Biochemist: What surface does this 116-residue nanobody cover on its target, a TfoX/Sxy family protein from Hyphomonadaceae?

Target: MTKQDNPFHTYVEDLFANLGRIRIRKMFGGAGVYSGEDMFALIDQDQIYVKSDDALKADLVDEGGQPFEWTNPNTGKTITMSYVSLPVNALDDRDEASGWARKALDVAVQARRAKVKSPRRTTF

Starting binder: EVQLQASGGGLVQAGGSLRLSCAASRSKRIINIWGWYRQAPGKQRELVASIRLLRSANYPDSVKGRFAISRDNAENTVYLQMNSLKPEDTAVYYCNTMHFSGQEFWGQGTQVTVSS

The predicted pose of the binder on its target:
Amino acid sequence: MTKQDNPFHTYVEDLFANLGRIRIRKMFGGAGVYSGEDMFALIDQDQIYVKSDDALKADLVDEGGQPFEWTNPNTGKTITMSYVSLPVNALDDRDEASGWARKALDVAVQARRAKVKSPRRTTF
Amino acid sequence: EVQLQASGGGLVQAGGSLRLSCAASRSKRIINIWGWYRQAPGKQRELVASIRLLRSANYPDSVKGRFAISRDNAENTVYLQMNSLKPEDTAVYYCNTMHFSGQEFWGQGTQVTVSS
Repeated sequence: MTKQDNPFHTYVEDLFANLGRIRIRKMFGGAGVYSGEDMFALIDQDQIYVKSDDALKADLVDEGGQPFEWTNPNTGKTITMSYVSLPVNALDDRDEASGWARKALDVAVQARRAKVKSPRRTTF
Repeated sequence: EVQLQASGGGLVQAGGSLRLSCAASRSKRIINIWGWYRQAPGKQRELVASIRLLRSANYPDSVKGRFAISRDNAENTVYLQMNSLKPEDTAVYYCNTMHFSGQEFWGQGTQVTVSS
């Protein structure tokens, strides 16, 4: 199987087809999932995690989603990132998956807009 | 490792129906494709149905319209509904899974015999 024929990425493109065109870019042993400039999900070990604020995280966890944790291979320390896995019932349902993905995209878009409106100032 | 348990075979008269089922042991890995295959004596194993996680199914012309595959992802189970059975459908039927890694697992066969 070639790098361009990744079956899981093909599945993710199909799962999120109701969002329109998305792009998957490899990163750090996984992949980022983008709509335009906004990364709204990531792929790690054939799992899908969507970008979340506190409210969306609570909703996903209530449906069985798991926060994304990364373990530093050098130190053994684990951190929790602002991504939560899709619930199992969404993995075979384009409408359910796209519903969660749209909420995650809203989180990503709002984070980008907040940076534009209130950029961090550097003063001396 | 995934272990597959198939059931539902037997003897049926031509024109009859059978429903096969195959359950997979629980695994953290997502099953991409379930398949049903058959092998008659002296013949090569052939695909008779496959179904993807998003439930699109494929059939060869020899069974299209007569066989229907479905999957229950919550129960890690695939089904094959076989209708309008013909003597030429007589074979050992095997289920398999393909994971996104490309790794495959096979069940033990179940005999289907269609009498004329």

Structural biologist: A largely helical patch. Numbering sequentially along each chain, it includes the target's Pro7, Phe8, Tyr11 and Leu15, alongside charged Asp14, Asp92 and Arg94. All structures and outcomes here are a model's predictions, plausible but unmeasured.

Biochemist: The binder's Leu53, in CDR2, rests on the target's Tyr11, and Phe100, in CDR3, on Pro7, Phe8 and Tyr11. Does swapping in Leu53Met and Phe100Ile enhance binding?

Structural biologist: No, predicted binding falls sharply, and the model finds no reliable pose. Both replacements are hydrophobic, so shape probably matters, but neither can be blamed individually.

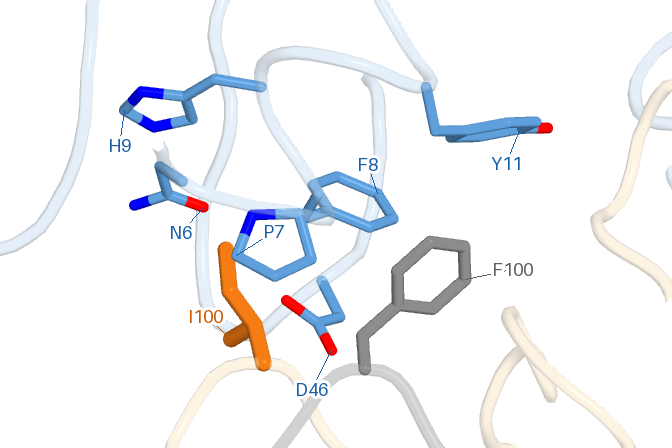
Phe100Ile near Pro7, Phe8 and Tyr11, with the old side chain gray, the new one orange and target residues blue. Here and below, any dashes link polar atoms that lie close in one sampled model; some don't hold up in repeat predictions, and the text doesn't count them.

Biochemist: Suppose Arg29Gln were introduced in CDR1, where the arginine has no lasting target contact. What would happen?

Structural biologist: Probably little change. Glutamine makes no lasting contact either, so the charge seems dispensable. The baseline, our best design so far, stays.

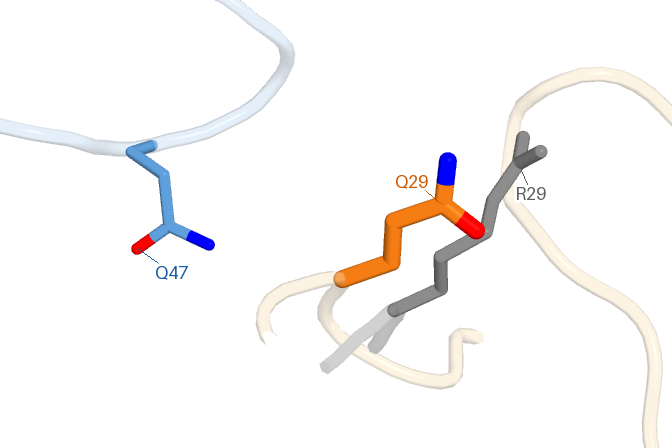
Arg29Gln near the target's Gln47.

Biochemist: Leu54, in CDR2, lies against the target's Tyr11, Asp14, Leu15, Asp92 and Arg94. Does Leu54Arg favour or disfavour binding?

Structural biologist: It strongly disfavours predicted binding, leaving no trustworthy pose. Despite the nearby aspartates, a long, charged side chain may fit poorly beside Leu15 and Arg94.

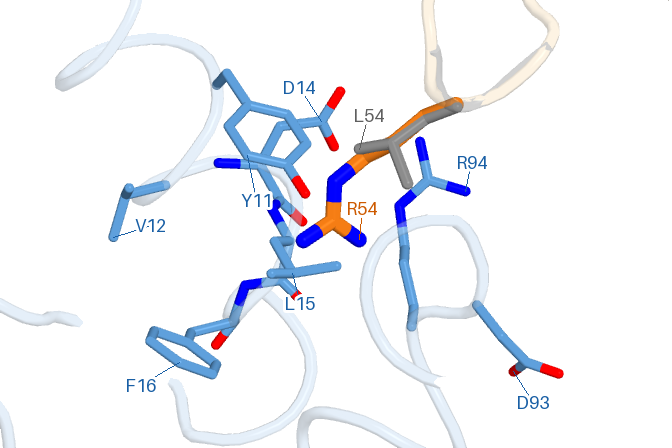
Leu54Arg laid onto the baseline pose, with the target's Tyr11, Asp14, Leu15 and Arg94.

Biochemist: Good or bad for binding: Leu54Asp, putting the opposite charge among those same neighbours?

Structural biologist: Very bad in the prediction, again without a dependable pose. With both charges disfavoured, the site seems to need leucine's nonpolar packing.

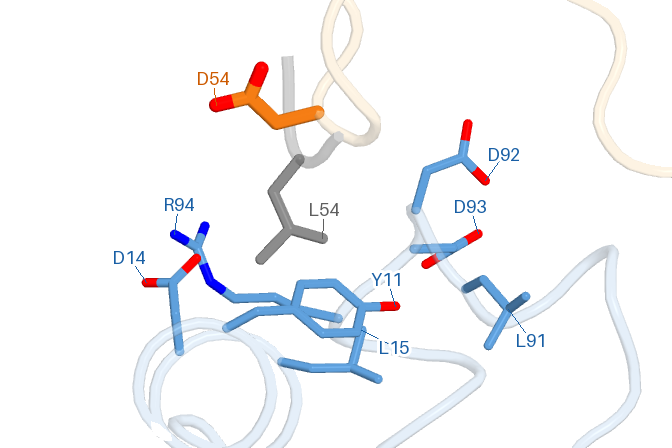
Leu54Asp among the target's Tyr11, Asp14, Leu15, Asp92 and Arg94.

Biochemist: Does Leu53Phe, replacing the leucine on the target's Tyr11, enhance binding?

Structural biologist: No, it greatly reduces predicted binding, and no convincing pose emerges. Aromatic rings can stack, but this one may be too bulky for the space.

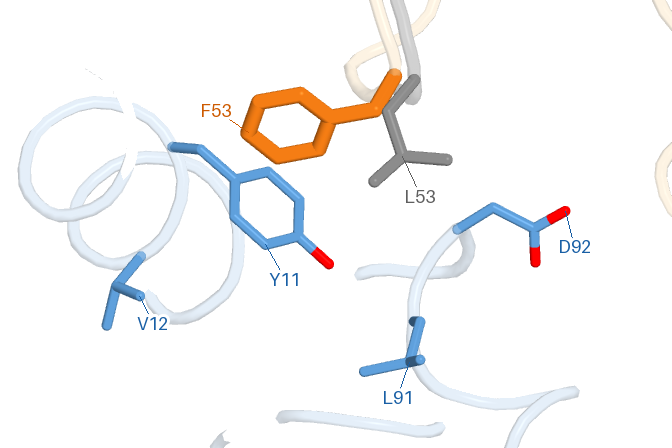
Leu53Phe laid onto the baseline pose, with the target's Tyr11, Leu91 and Asp92.

Biochemist: Suppose Leu54Tyr replaced the leucine between the target's Tyr11, Leu15 and their charged neighbours?

Structural biologist: Binding would probably weaken drastically; the model cannot settle on a pose. Taken with arginine and aspartate, this suggests the site needs something compact as well as nonpolar.

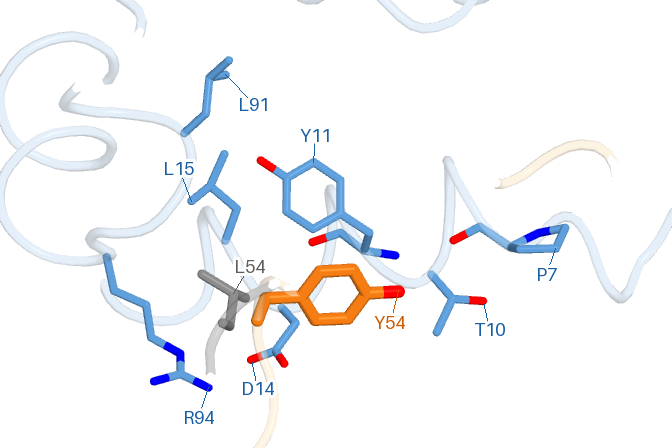
Leu54Tyr laid onto the baseline pose, with the target's Tyr11, Asp14, Leu15 and Arg94.

Biochemist: Asn58, in CDR2, has no stable contact with the target. How does Asn58Lys affect binding?

Structural biologist: It favours predicted binding and joins the baseline. The lysine makes no stable contact either, but the binder's Ile30 now meets the target's Phe8. The effect may be indirect, through how the loops sit.

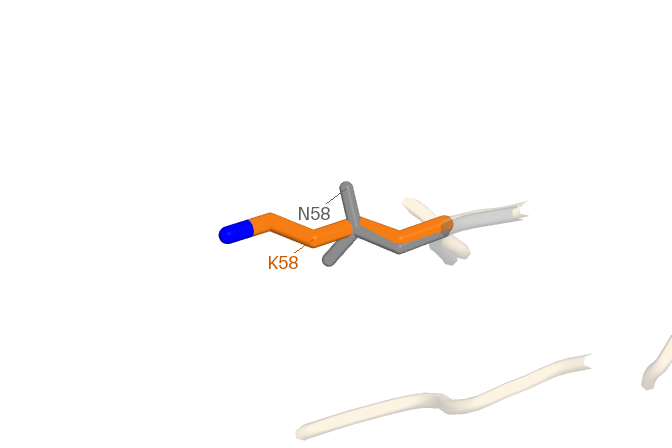
Asn58Lys, with the old binder laid onto the new pose and no target residue close enough to draw.

Biochemist: Good or bad: Asn32Tyr, at a CDR1 position with no regular target contact?

Structural biologist: Good, by prediction, so it is carried forward too. The tyrosine also lacks a regular target contact, leaving the gain unexplained.

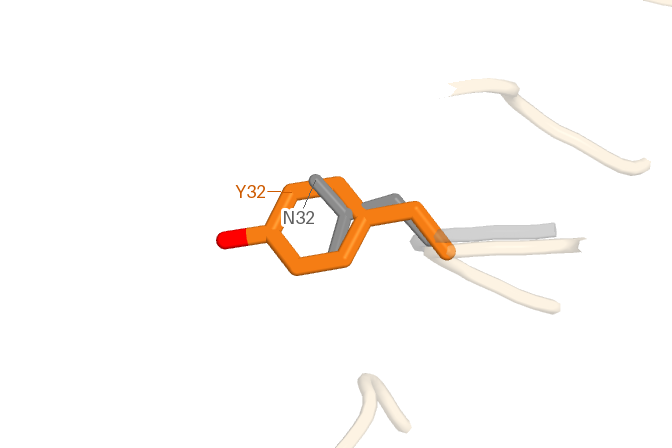
Asn32Tyr, with no target residue close enough to draw.

Biochemist: Leu53 now touches the target's Asp92 as well as Tyr11. Does Leu53Trp enhance binding?

Structural biologist: No, predicted binding drops steeply, with no credible pose. As with phenylalanine, a large ring probably crowds a site that accommodates leucine.

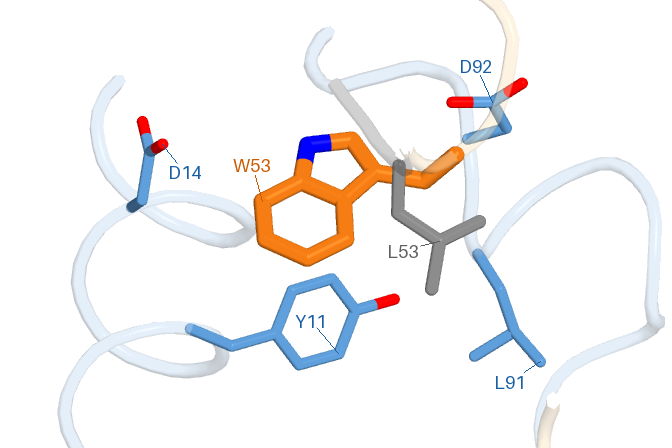
Leu53Trp laid onto the baseline pose, with the target's Tyr11, Leu91 and Asp92.

Biochemist: Ile30, in CDR1, now nestles against the target's Phe8, Gln47 and Leu91. Suppose we had Ile30Leu?

Structural biologist: Probably little change, and it is not kept. Leucine retains Leu91 but trades Phe8 and Gln47 for Tyr11, while the binder's Lys28 loses its backbone hydrogen bond to Gln47. The new packing may roughly offset the losses.

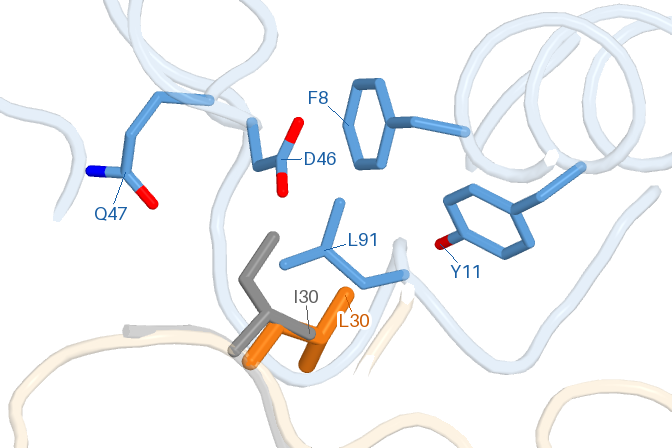
Ile30Leu among the target's Phe8, Tyr11, Gln47 and Leu91.

Biochemist: The baseline's Lys28 has that bond to Gln47, while Trp34, also in CDR1, has no persistent target contact. Comment on Lys28Arg with Trp34Met.

Structural biologist: The pair disfavours predicted binding. The pose shifts, neither new residue holds the target, and Ile30 loses all its packing. The binder's Tyr32 gains Tyr11, and its Arg55 forms a salt bridge and a hydrogen bond with Asp92, apparently without compensating. Trp34 may support the loops, but this step cannot separate the swaps.

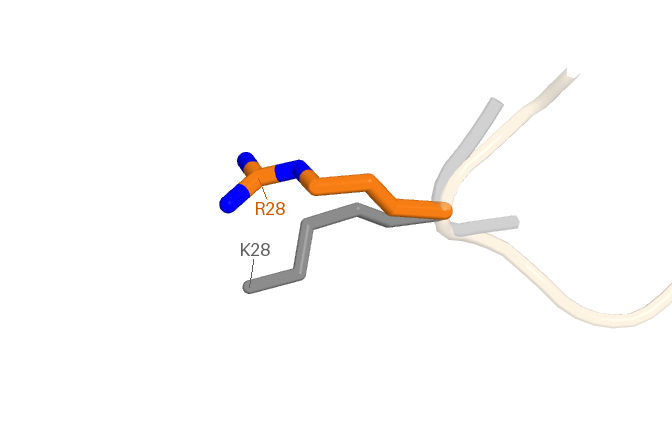
Lys28Arg, with the old binder laid onto the new pose and no target residue close enough to draw.

Biochemist: Good or bad: Lys28Arg with Arg29Gln, starting again from Lys28 bonded to the target's Gln47 and Arg29 unengaged?

Structural biologist: Good in the model, and both enter the baseline. Arg28 keeps the backbone bond and adds a hydrogen bond to the target's Tyr49, while Gln29 grazes Gln47. Arginine's longer reach may help, though the credit belongs to the pair. It also makes Trp34Met the likelier culprit in the previous step.

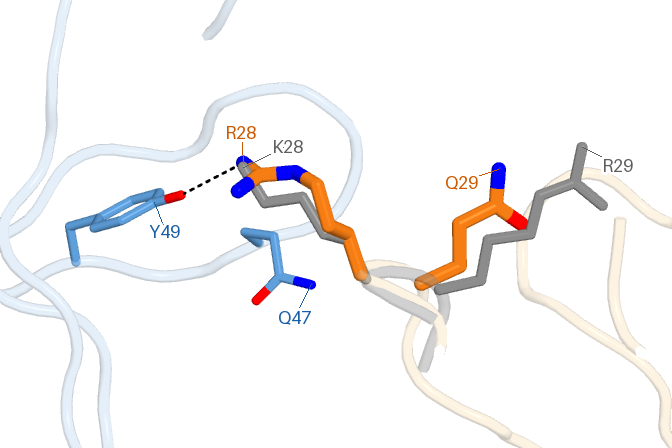
Lys28Arg and Arg29Gln beside the target's Gln47 and Tyr49.

Biochemist: Ile30 still sits on the target's Phe8, Gln47 and Leu91. Does Ile30Leu enhance binding on this baseline?

Structural biologist: No, this time it reduces predicted binding. Leucine again contacts Tyr11 and Leu91, giving up Phe8 and Gln47. The same trade was neutral earlier, so isoleucine's shape may matter more beside Arg28 and Gln29.

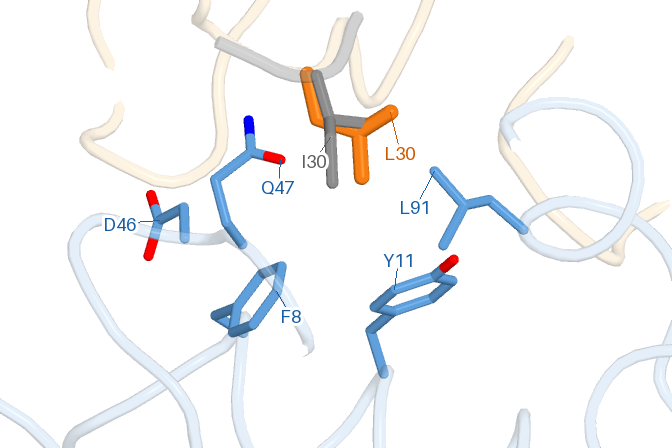
Ile30Leu with the target's Phe8, Tyr11, Gln47 and Leu91.

Biochemist: Suppose Ala57Pro were introduced in CDR2, where the alanine has no consistent target contact?

Structural biologist: Little change is expected, and the baseline stands. Proline adds no contact, and the backbone seems to tolerate its rigidity.

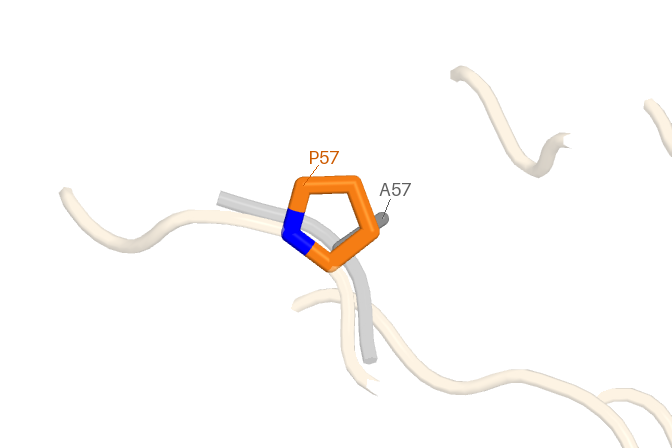
Ala57Pro, with no target residue close enough to draw.

Biochemist: Arg52, in CDR2, only brushes the target's Asp92, and Ser101, in CDR3, brushes Asp46. Do Arg52Ala and Ser101Asn together favour binding?

Structural biologist: They heavily disfavour it in the prediction. The pose moves, Ala52 loses touch, Asn101 grazes the target's Lys51, and Ile30 leaves Gln47. Arg52 might offer useful charge near Asp92 or support its loop, but either swap could be responsible.

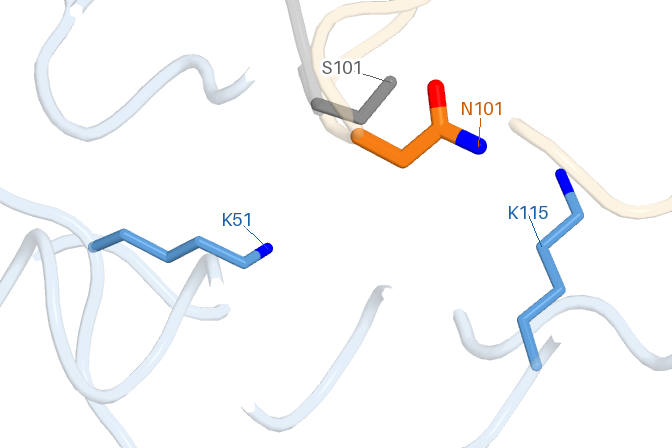
Ser101Asn near the target's Lys51 and Lys115, with the old binder laid onto the new pose.

Biochemist: Good or bad: Arg52Ala, removing that light touch on Asp92, with His99Leu, at a CDR3 position lacking steady target contact?

Structural biologist: Very bad for predicted binding, with no reliable pose. Arg52Ala is common to both pairs, which makes it suspect, though it never appears alone.

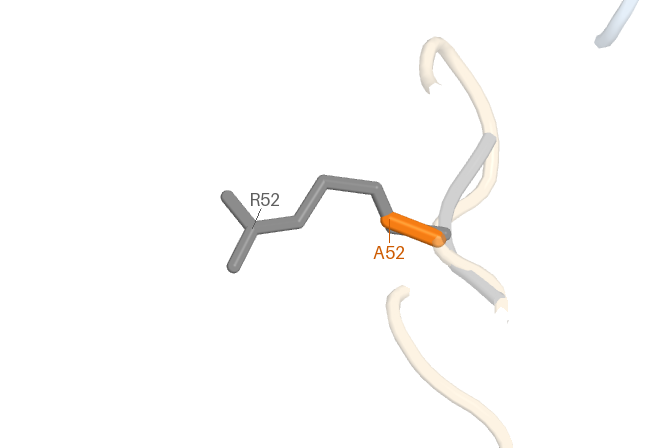
Arg52Ala laid onto the baseline pose, with no target residue close enough to draw.

Biochemist: Which design comes out best overall?

Structural biologist: The one carrying Lys28Arg, Arg29Gln, Asn32Tyr and Asn58Lys. Its predicted binding is far better than the start's, and the model is confident of its interface.

Final binder: EVQLQASGGGLVQAGGSLRLSCAASRSRQIIYIWGWYRQAPGKQRELVASIRLLRSAKYPDSVKGRFAISRDNAENTVYLQMNSLKPEDTAVYYCNTMHFSGQEFWGQGTQVTVSS

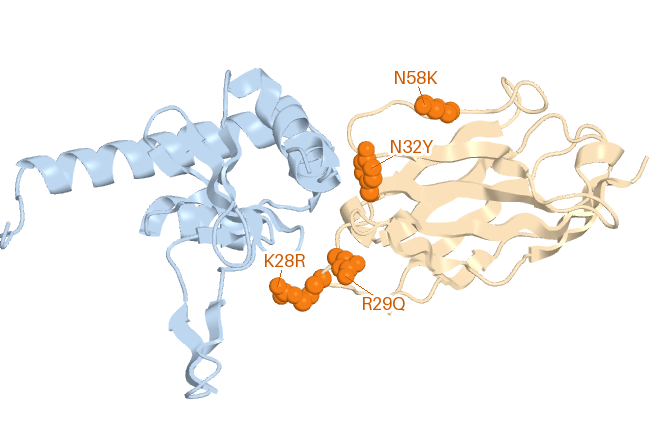
The whole final complex, target pale blue and binder pale orange, with side chains that differ from the start as orange spheres.

Biochemist: So what does this target want from a binder?

Structural biologist: The predictions favour a closely fitted hydrophobic core around the target's Tyr11. The binder's Leu53 lies on Tyr11 and Asp92, and Leu54 fits among Tyr11, Asp14, Leu15 and residues 92 to 94, with backbone hydrogen bonds to Asp92 and Arg94. Phe100 covers Pro7, Phe8 and Tyr11, while the branched Ile30 meets Phe8, Gln47 and Leu91.

Around that core, they favour polar partners: the binder's Arg28 bonding to Gln47 and Tyr49, framework Asn73 bonding to Asp92, and Arg55 forming a salt bridge with Asp14, albeit near the like-charged Arg94. Tyr32 and Lys58 help for reasons the contacts leave unclear.

They argue against aromatic rings at binder positions 53 and 54, charge at 54, and leucine at 30 alongside Arg28 and Gln29. More tentatively, since these changed only in pairs, they favour leaving Trp34, Arg52 and Phe100 in place.